# Contacts between an antibody Fv and an actinomycete alcohol dehydrogenase

Target sequence: MDGRLCSKVGCAREAVATLTYDYGDQMAALGPLGAANHPHAHDLCAPHADRLSVPAGWLVVRHEALRA

Starting Fv: VH: QVQLLESGGKLVKPGGSLRLSCAASGFSINSGRMIWIRQAPGKGLEWISYINPLVDTIIYADSLMGRFTISRDNAKNSLYLQMNSLRTEDTAVYYCARLEFWNLGDLLFETAEDHWGQGTLVTVSS VL: DIVMTQSPLSLPVTPGEPASISCRSSQSLLDDDGDSYLEWYLQKPGQSPQLLIYLASNRASGVPDRFSGSGSGTDFTLKISRVEAEDAGVYYCMQNLQSRHTFGGGTKVEIK

This is the structural model for those sequences.
């Protein structure tokens, strides 16, 4: 799985986490690097995962595997 | 109606300890980065620490020399700043803030928002 | 740490006139993603700071279009096309390219 890249346009860093989202439920989840090619998922490098904020009013779920 | 409210600022003698609270409403403290910033009387803004609960990142300014600890209580939707070994140069108004939503292009939010508390005054004096 | 240097330190302005504030960073704020991680804040007298500009040039929600940001890399400018009395306060630039954020020293805008 080497070489999965951050989904942010213009970023060439290796991804470390997967963001998934659902517009209908206004939900976002951040977890470990997930299955490739999920249509409502974005792979994020460490800096962009760290910069992530979701809109006020959205439900945010964090996967236990990301806990330190 | 997003709100942040700092509390706990008071007069403390040098060497003392104090815990500041930042209560959030209208959003989850787990939704992104939260920061502590301070402003000494008549001086500019100084960033002191941040936490991103999404990725368990906590970073402190080097000038704190390990004397401060940030923590959170999810049940109360609150952020804390534990301050130890206080010095006169720690005298300041302390703000908590959520400074931005980051637009990744594929998420459906097109603006950045920032939210600040009104600040709580910590005075460290003999 | 990335040092942020603002000029001028004080800027008296007549209402209705333009104002321009400069910010320079000791290192490039341009990330590999093509964005410059520079923000502008206003702190009005007796108030908390408020975000004006993010990523060098994007206005935050609710910020009037008389405010504009420009620049990339190390040199950045905030412009106010027609200053109003409510614009008085101290303006700060800040970099958030690095996890250890740093502010400029501030520029006090005074309405004459």
């Amino acid at each position: 799985m080497d070489g999965r890249l951050c989904s942010k346009v213009g970023c060439a860093r290796e991804a470390v986490a997967t963001l998934t989202y659902d517009y209908g439920d206004q939900m976002a989840a951040l977890g470990p690097l997930g299955a490739a090619n999920h249509p409502h998922a974005h792979d994020l490098c460490a800096p962009h995962a760290d910069r992530l904020s979701v809109p006020a009013g959205w439900l945010v779920v964090r996967h236990e595997a990301l806990r330190a | 109606q997003v709100q942040l409210l700092e509390s706990g600022g008071k007069l403390v003698k040098p060497g003392g300890s104090l815990r500041l609270s930042c209560a959030a409403s209208g959003f989850s403290i787990n939704s992104g980065r939260m920061i502590w910033i301070r402003q000494a009387p008549g001086k500019g803004l100084e960033w002191i620490s941040y936490i991103n609960p999404l990725v368990d990142t906590i970073i402190y300014a080097d000038s704190l020399m390990g004397r401060f600890t940030i923590s959170r209580d999810n049940a109360k939707n609150s952020l804390y700043l534990q301050m130890n070994s206080l010095r006169t140069e720690d005298t300041a108004v302390y703000y908590c803030a959520r400074l931005e939503f980051w637009n990744l292009g594929d998420l459906l939010f097109e603006t950045a928002e920032d939210h600040w508390g009104q600040g709580t005054l910590v005075t460290v004096s003999s | 740490d990335i040092v942020m240097t603002q000029s001028p330190l004080s800027l008296p302005v007549t209402p209705g006139e333009p104002a321009s504030i400069s910010c320079r960073s000791s290192q490039s704020l341009l990330d590999d993603d093509g964005d410059s991680y520079l923000e502008w804040y206003l702190q009005k007298p007796g108030q908390s700071p408020q975000l004006l500009i993010y990523l060098a040039s994007n206005r935050a929600s609710g910020v009037p279009d008389r405010f504009s940001g420009s620049g990339s890399g190390t040199d950045f400018t905030l412009k106010i096309s027609r200053v109003e009395a409510e614009d008085a306060g101290v303006y700060y630039c800040m970099q958030n390219l690095q996890s250890r954020h740093t502010f400029g020293g501030g520029t006090k805008v005074e309405i004459k």

The target is an alcohol dehydrogenase from Actinomycetes, or possibly one domain of it. Its site combines charged residues (Lys8, Arg13, Asp50, Arg51 and Arg62) with a largely nonpolar stretch from Leu52 to Trp58. Binder residues are marked VH or VL, unmarked residues belong to the target, and numbering is sequential along each chain. All structures and binding effects here come from computation rather than measurement.

## The VH loops and the surroundings of Asp50

The starting design is the first baseline, and combining VH Arg33→Met, Leu54→Met and Leu108→Asp leaves predicted binding about the same. The original side chains rest against Arg51, Leu52 and Tyr23, respectively. The mutant cannot be placed reliably, so what replaces these contacts is unknown.

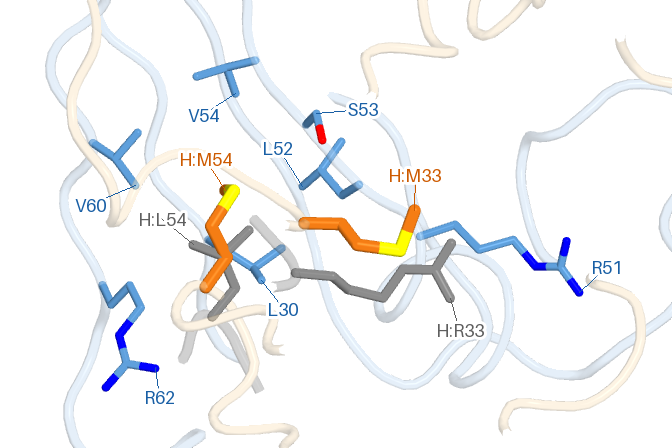
VH Leu54→Met and Arg33→Met near Arg51, Leu52 and Arg62, with old side chains gray, new ones orange and target residues blue. Each close-up shows one of several predicted models, with close polar atoms joined by dashes; the text follows the consensus of the predictions, so the two can differ.

VH Asn103→Asp and Ala112→Lys with VL Ser99→Lys also make little difference to predicted binding. The VL lysine forms a salt bridge with Asp50, which serine only grazes, while neither VH mutation adds a contact. The hydrogen bond from VH Asp106 to His42 disappears, as does a like-charge approach between VH Arg72 and Arg67, so gains and losses may cancel.

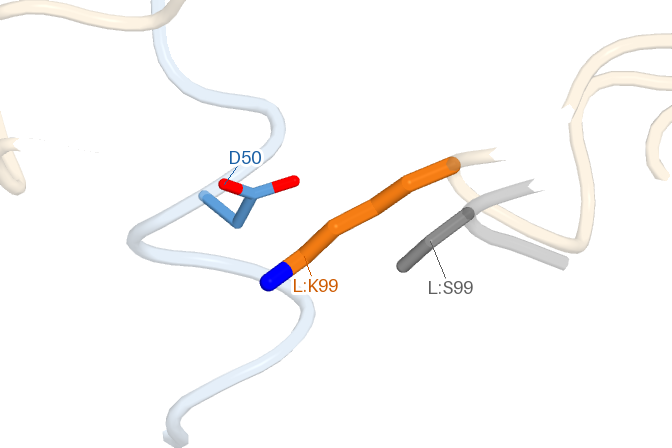
VL Ser99→Lys beside Asp50.

With VH Gly26→Ser, Asn52→Tyr and Leu104→Arg, predicted binding is weaker. In the baseline, VH Gly26 brushes Ala56, VH Asn52 hydrogen-bonds to the Asp50 backbone and VH Leu104 lies against Leu44. The new geometry is uncertain, but a bulky ring at a compact polar contact, or a charge at a nonpolar one, could be costly.

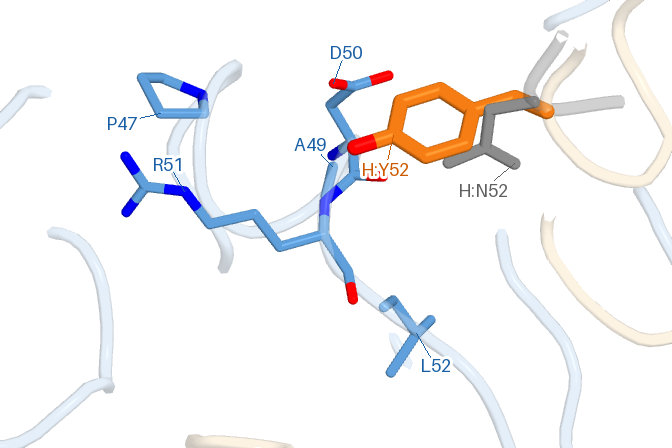
VH Asn52→Tyr, overlaid on the baseline pose near Ala49, Asp50 and Arg51.

VH Leu54→Val and Leu104→Ala with VL Asp33→Tyr likewise give weaker predicted binding. Shortening the leucines may loosen packing against Leu52 and Leu44, and tyrosine cannot reproduce the aspartate's salt bridge to Lys8. Without a dependable structure, these explanations remain tentative.

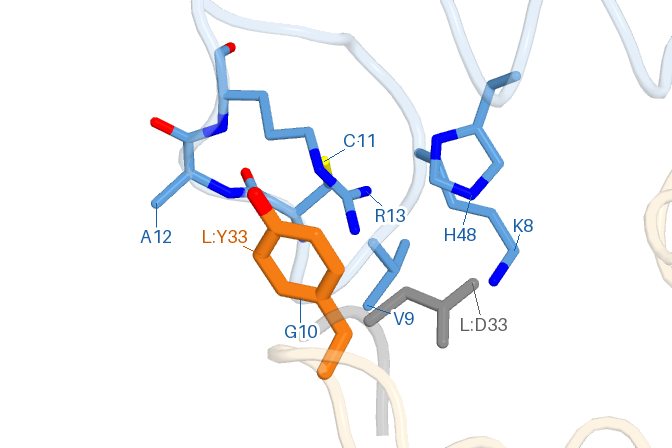
VL Asp33→Tyr, overlaid on the baseline pose near Lys8, Cys11 and His48.

VH Leu107→Tyr alone leaves predicted binding essentially unchanged. Leucine touches Tyr21, whereas tyrosine finds no lasting partner, suggesting that this contact is dispensable.

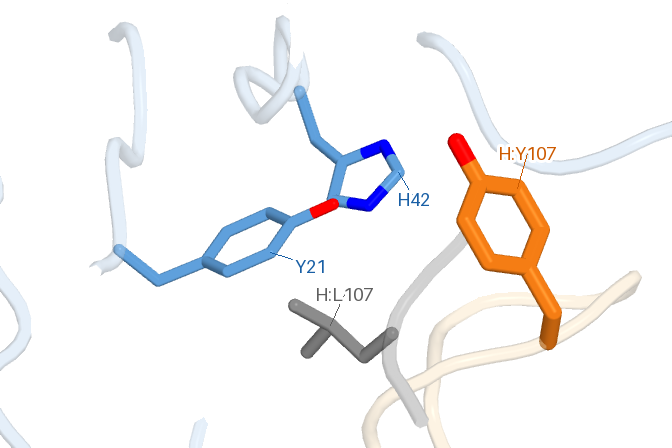
VH Leu107→Tyr near Tyr21 and His42, with the old binder overlaid on the new pose.

For VL Ser99→Val, predicted binding is again similar. Serine only skims Asp50, and the position of valine is unresolved. Together with the earlier lysine mutant, this suggests a tolerant position.

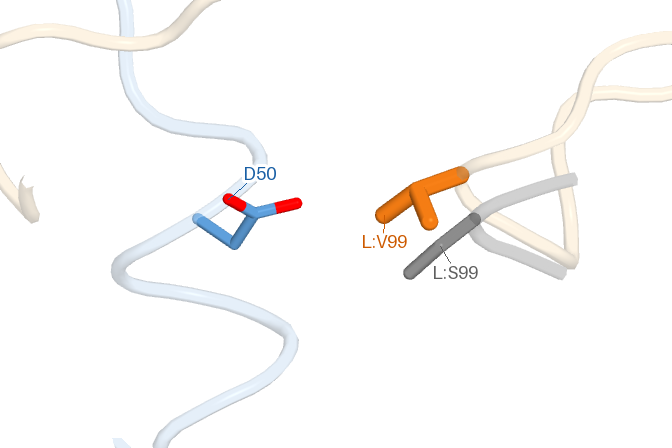
VL Ser99→Val beside Asp50.

## The VL contacts at Arg13 and Arg51

Combining VH Gly26→Pro with VL Asp31→Asn and Tyr37→Met makes predicted binding weaker. In the baseline, VL Asp31 forms salt bridges with Arg13 and Arg51, and VL Tyr37 both leans on and hydrogen-bonds to Arg51. The mutations remove the charge and the phenolic ring, while proline restricts the VH backbone. Any of these could matter, and the mutant's placement is too uncertain to distinguish them.

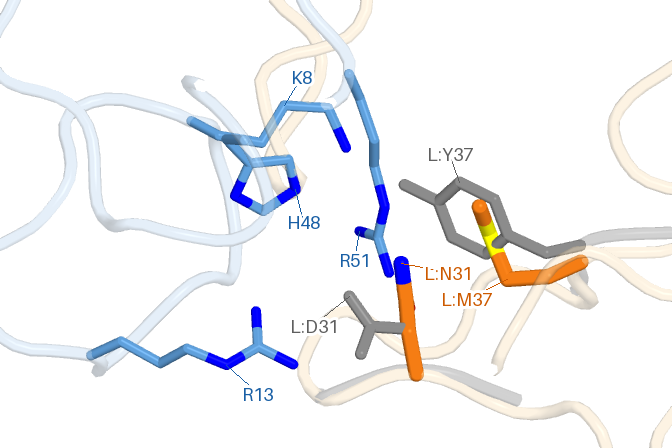
VL Tyr37→Met and Asp31→Asn, overlaid on the baseline pose near Arg13, His48 and Arg51.

VH Gly32→Ser and Leu108→Ile with VL Asp31→Leu produce no appreciable change in predicted binding. VH Ser32 stays marginal, VH Ile108 exchanges Tyr23 for Tyr21 and Trp58, and VL Leu31 gives up the salt bridges. Elsewhere, VH Ser31 gains contact with Val60, but hydrogen bonds to Val54 and Arg51 are lost. New nonpolar packing may offset the polar losses.

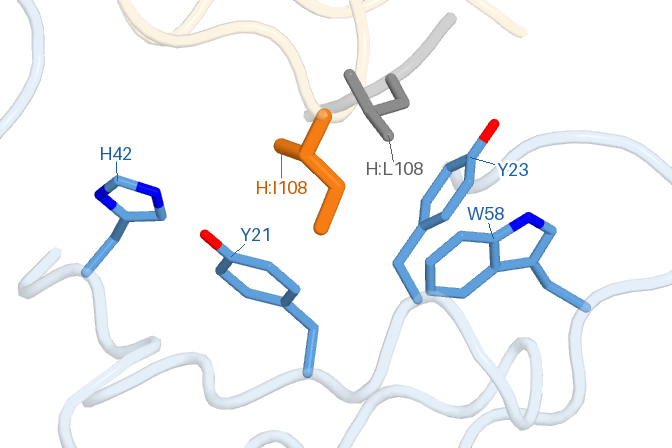
VH Leu108→Ile among Tyr21, Tyr23, His42 and Trp58.

## The CDR3 loops

With VH Gly105→Ser, VH Asp106→Glu and VL Asn96→Asp, predicted binding is stronger, and this mutant becomes the baseline. VL Asp96 makes a backbone hydrogen bond to Arg51 that asparagine lacks, and its charge plausibly suits that arginine. Neither new VH residue holds a steady contact, so the His42 bond is lost.

The interface also shifts elsewhere. VH Gly26 pairs with the Gly57 backbone and VH Phe109 meets Lys8, while VL Asp31 and Tyr37 lose their polar bonds to Arg51 and VH Leu54 loses its bond to Arg62. No single mutation can be credited.

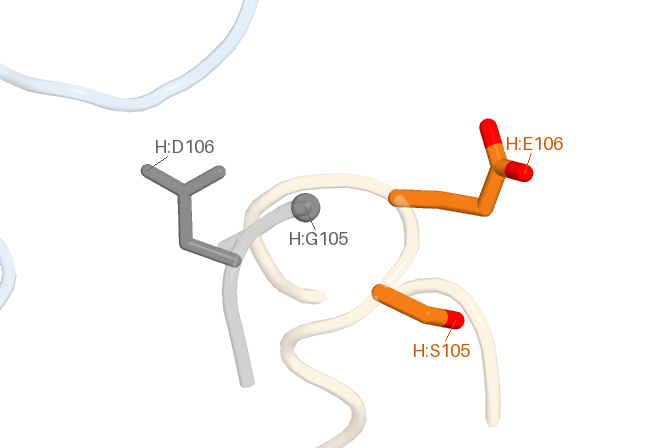
VH Asp106→Glu and Gly105→Ser, with the old binder overlaid on the new pose.

VH Ser31→Phe, Trp102→Phe and the reversion Glu106→Asp yield weaker predicted binding. In the current baseline, VH Ser31 bonds to the Val54 backbone, and VH Trp102, which starts out against Arg51, nestles among Leu19, Leu52, Val54, Pro55 and Trp58. A smaller ring may fill this hydrophobic patch less well, although the mutation is not isolated and the mutant has no reliable pose.

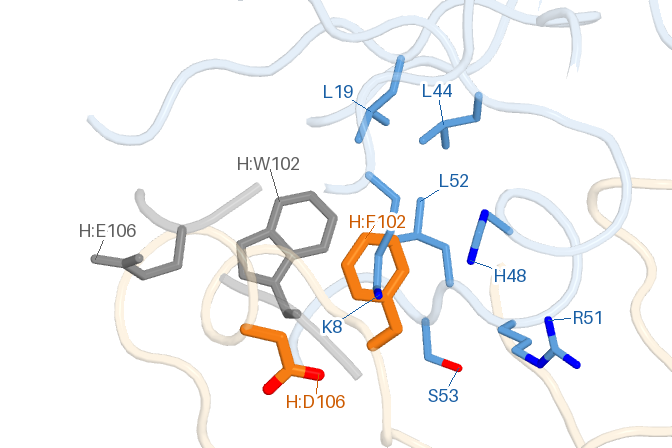
VH Trp102→Phe and Glu106→Asp, overlaid on the baseline pose near Leu19, Leu44 and Leu52.

The single mutation VL His101→Met makes predicted binding stronger and is carried forward. Neither side chain consistently reaches the target, but VH Arg33 gains a salt bridge to Asp50 and a hydrogen bond to its backbone. The effect is presumably indirect, perhaps through altered packing within the Fv.

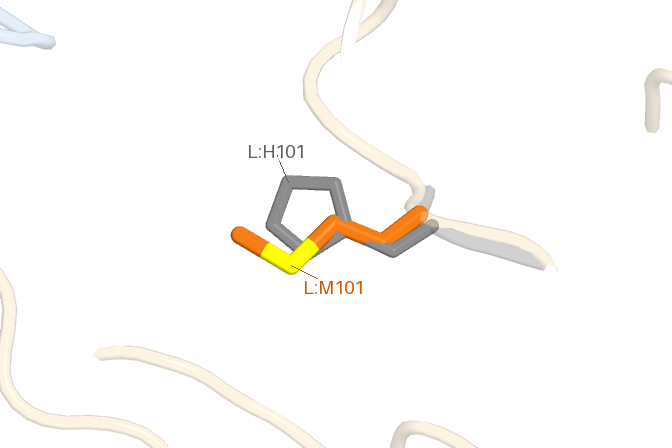
VL His101→Met, with no target residue close enough to be drawn.

Adding VH Leu99→Glu, VH Asp114→Val and VL Leu97→Val gives stronger predicted binding again, and a new baseline. VH Glu99 and VL Val97 preserve their predecessors' backbone hydrogen bonds to Ser53 and Arg51, respectively, and VH Val114 has no stable target contact. The VH Leu104 backbone gains a bond to Tyr23, while VH Glu100 stops resting against Ser53. These small changes do not clearly explain the gain.

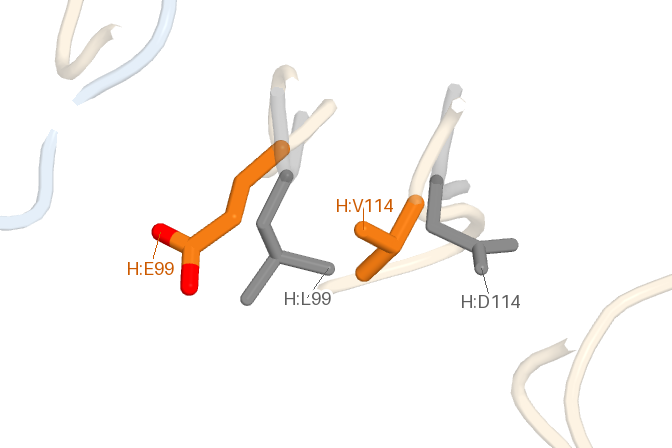
VH Leu99→Glu and Asp114→Val, with no target residue within drawing range.

## The basic residues Lys8, Arg13 and Arg62

When VH Asp56→Gly and Phe109→Leu are combined with VL Asp31→Lys, predicted binding is much weaker. Glycine forfeits the salt bridge to Arg62, leucine loses the ring's contacts with Lys8 and Leu52, and lysine puts a positive charge beside Arg13 in place of a salt bridge. VL Val97 also loses its bond to Arg51. Since an earlier mutant tolerates VL Leu31, repulsion here may cost more than neutrality, though the VH losses could equally dominate.

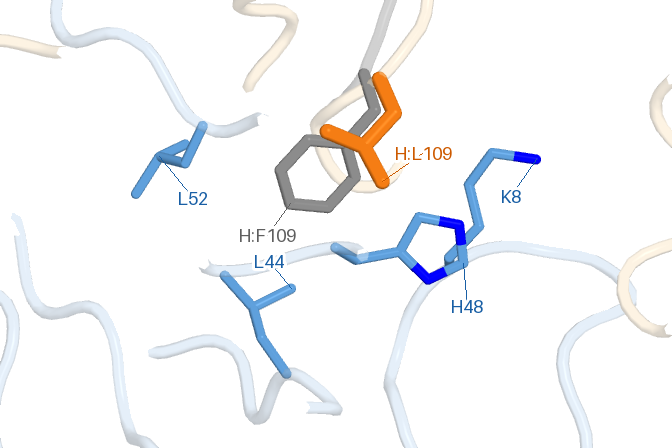
VH Phe109→Leu near Lys8, Leu44, His48 and Leu52.

On its own, VL Asp33→Ile leads to weaker predicted binding. Isoleucine still contacts Lys8, Gly10 and Cys11, but cannot supply the aspartate's salt bridge to Lys8 or hydrogen bond to His48. VH Leu104 and Phe109 lose contacts too. Nonpolar bulk appears to be a poor substitute for this carboxylate, consistent with the earlier tyrosine mutant.

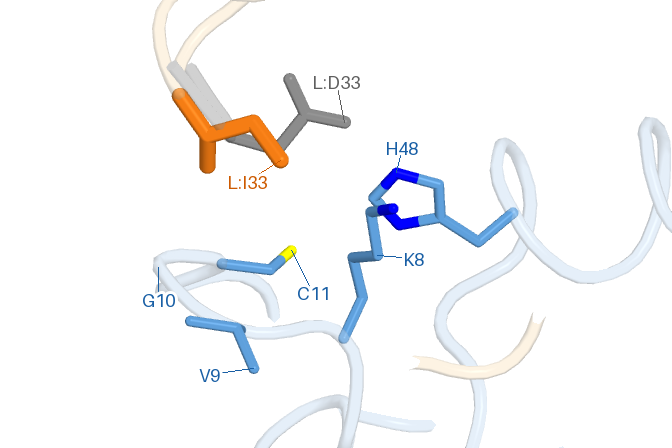
VL Asp33→Ile beside Lys8, Gly10, Cys11 and His48.

VH Ser31→Phe and Asp56→Asn with VL Asp35→Tyr make predicted binding much weaker. VH Phe31 touches Val54 and Val60 but lacks serine's backbone bond to Val54, and the VH Gly26 bond to Gly57 also disappears. VH Asn56 hydrogen-bonds to Arg62 and the Leu66 and Arg67 backbones, while VL Tyr35 lies along Lys8. Both replace salt bridges, suggesting that the added contacts cannot compensate for lost charge and backbone pairing.

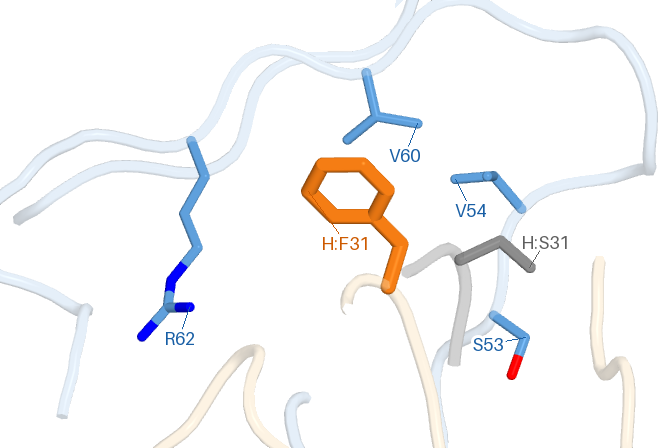
VH Ser31→Phe near Ser53, Val54, Val60 and Arg62.

## The interface as a whole

The best design carries VH Leu99→Glu, Gly105→Ser, Asp106→Glu and Asp114→Val, with VL Asn96→Asp, Leu97→Val and His101→Met. Its predicted binding is much stronger than that of the starting Fv, and its interface is modelled with moderate confidence.

Final Fv: VH: QVQLLESGGKLVKPGGSLRLSCAASGFSINSGRMIWIRQAPGKGLEWISYINPLVDTIIYADSLMGRFTISRDNAKNSLYLQMNSLRTEDTAVYYCAREEFWNLSELLFETAEVHWGQGTLVTVSS VL: DIVMTQSPLSLPVTPGEPASISCRSSQSLLDDDGDSYLEWYLQKPGQSPQLLIYLASNRASGVPDRFSGSGSGTDFTLKISRVEAEDAGVYYCMQDVQSRMTFGGGTKVEIK

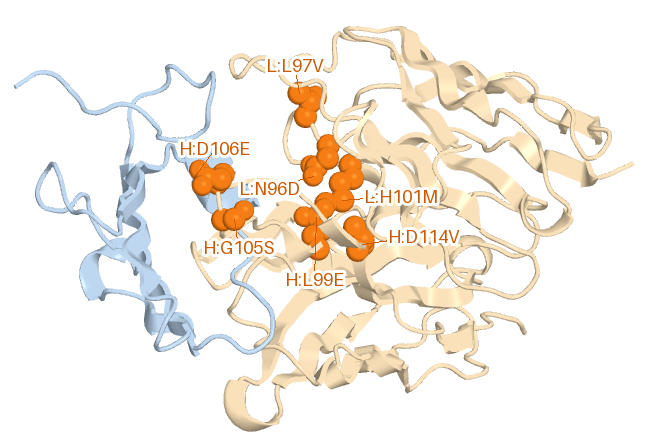
The final complex, with the target pale blue, the binder pale orange and side chains that differ from the start as orange spheres.

The predictions favor carboxylates opposite the target's basic residues: VL Asp33 and Asp35 at Lys8, VL Asp31 at Arg13, VL Asp96 at Arg51 and VH Asp56 at Arg62. All form salt bridges in the final model, although only VL Asp33 is tested alone. Large hydrophobic side chains are favored at VH Trp102, Leu104 and Phe109, which cover the surface around Leu52, Pro55 and Trp58. Small residues at VH Gly26 and Ser31 pair with the target backbone, while the polar groups of VH Tyr50 and Asn52 hold Asp50. Positions without direct contact also deserve attention, as VL Met101 shows.

With the caveat that most mutations are tested in groups, the predictions argue against trading the Lys8 and Arg62 salt bridges for neutral contacts, placing a positive charge beside Arg13, shrinking or charging the hydrophobic CDR-H3 anchors, and adding bulk where the backbones meet.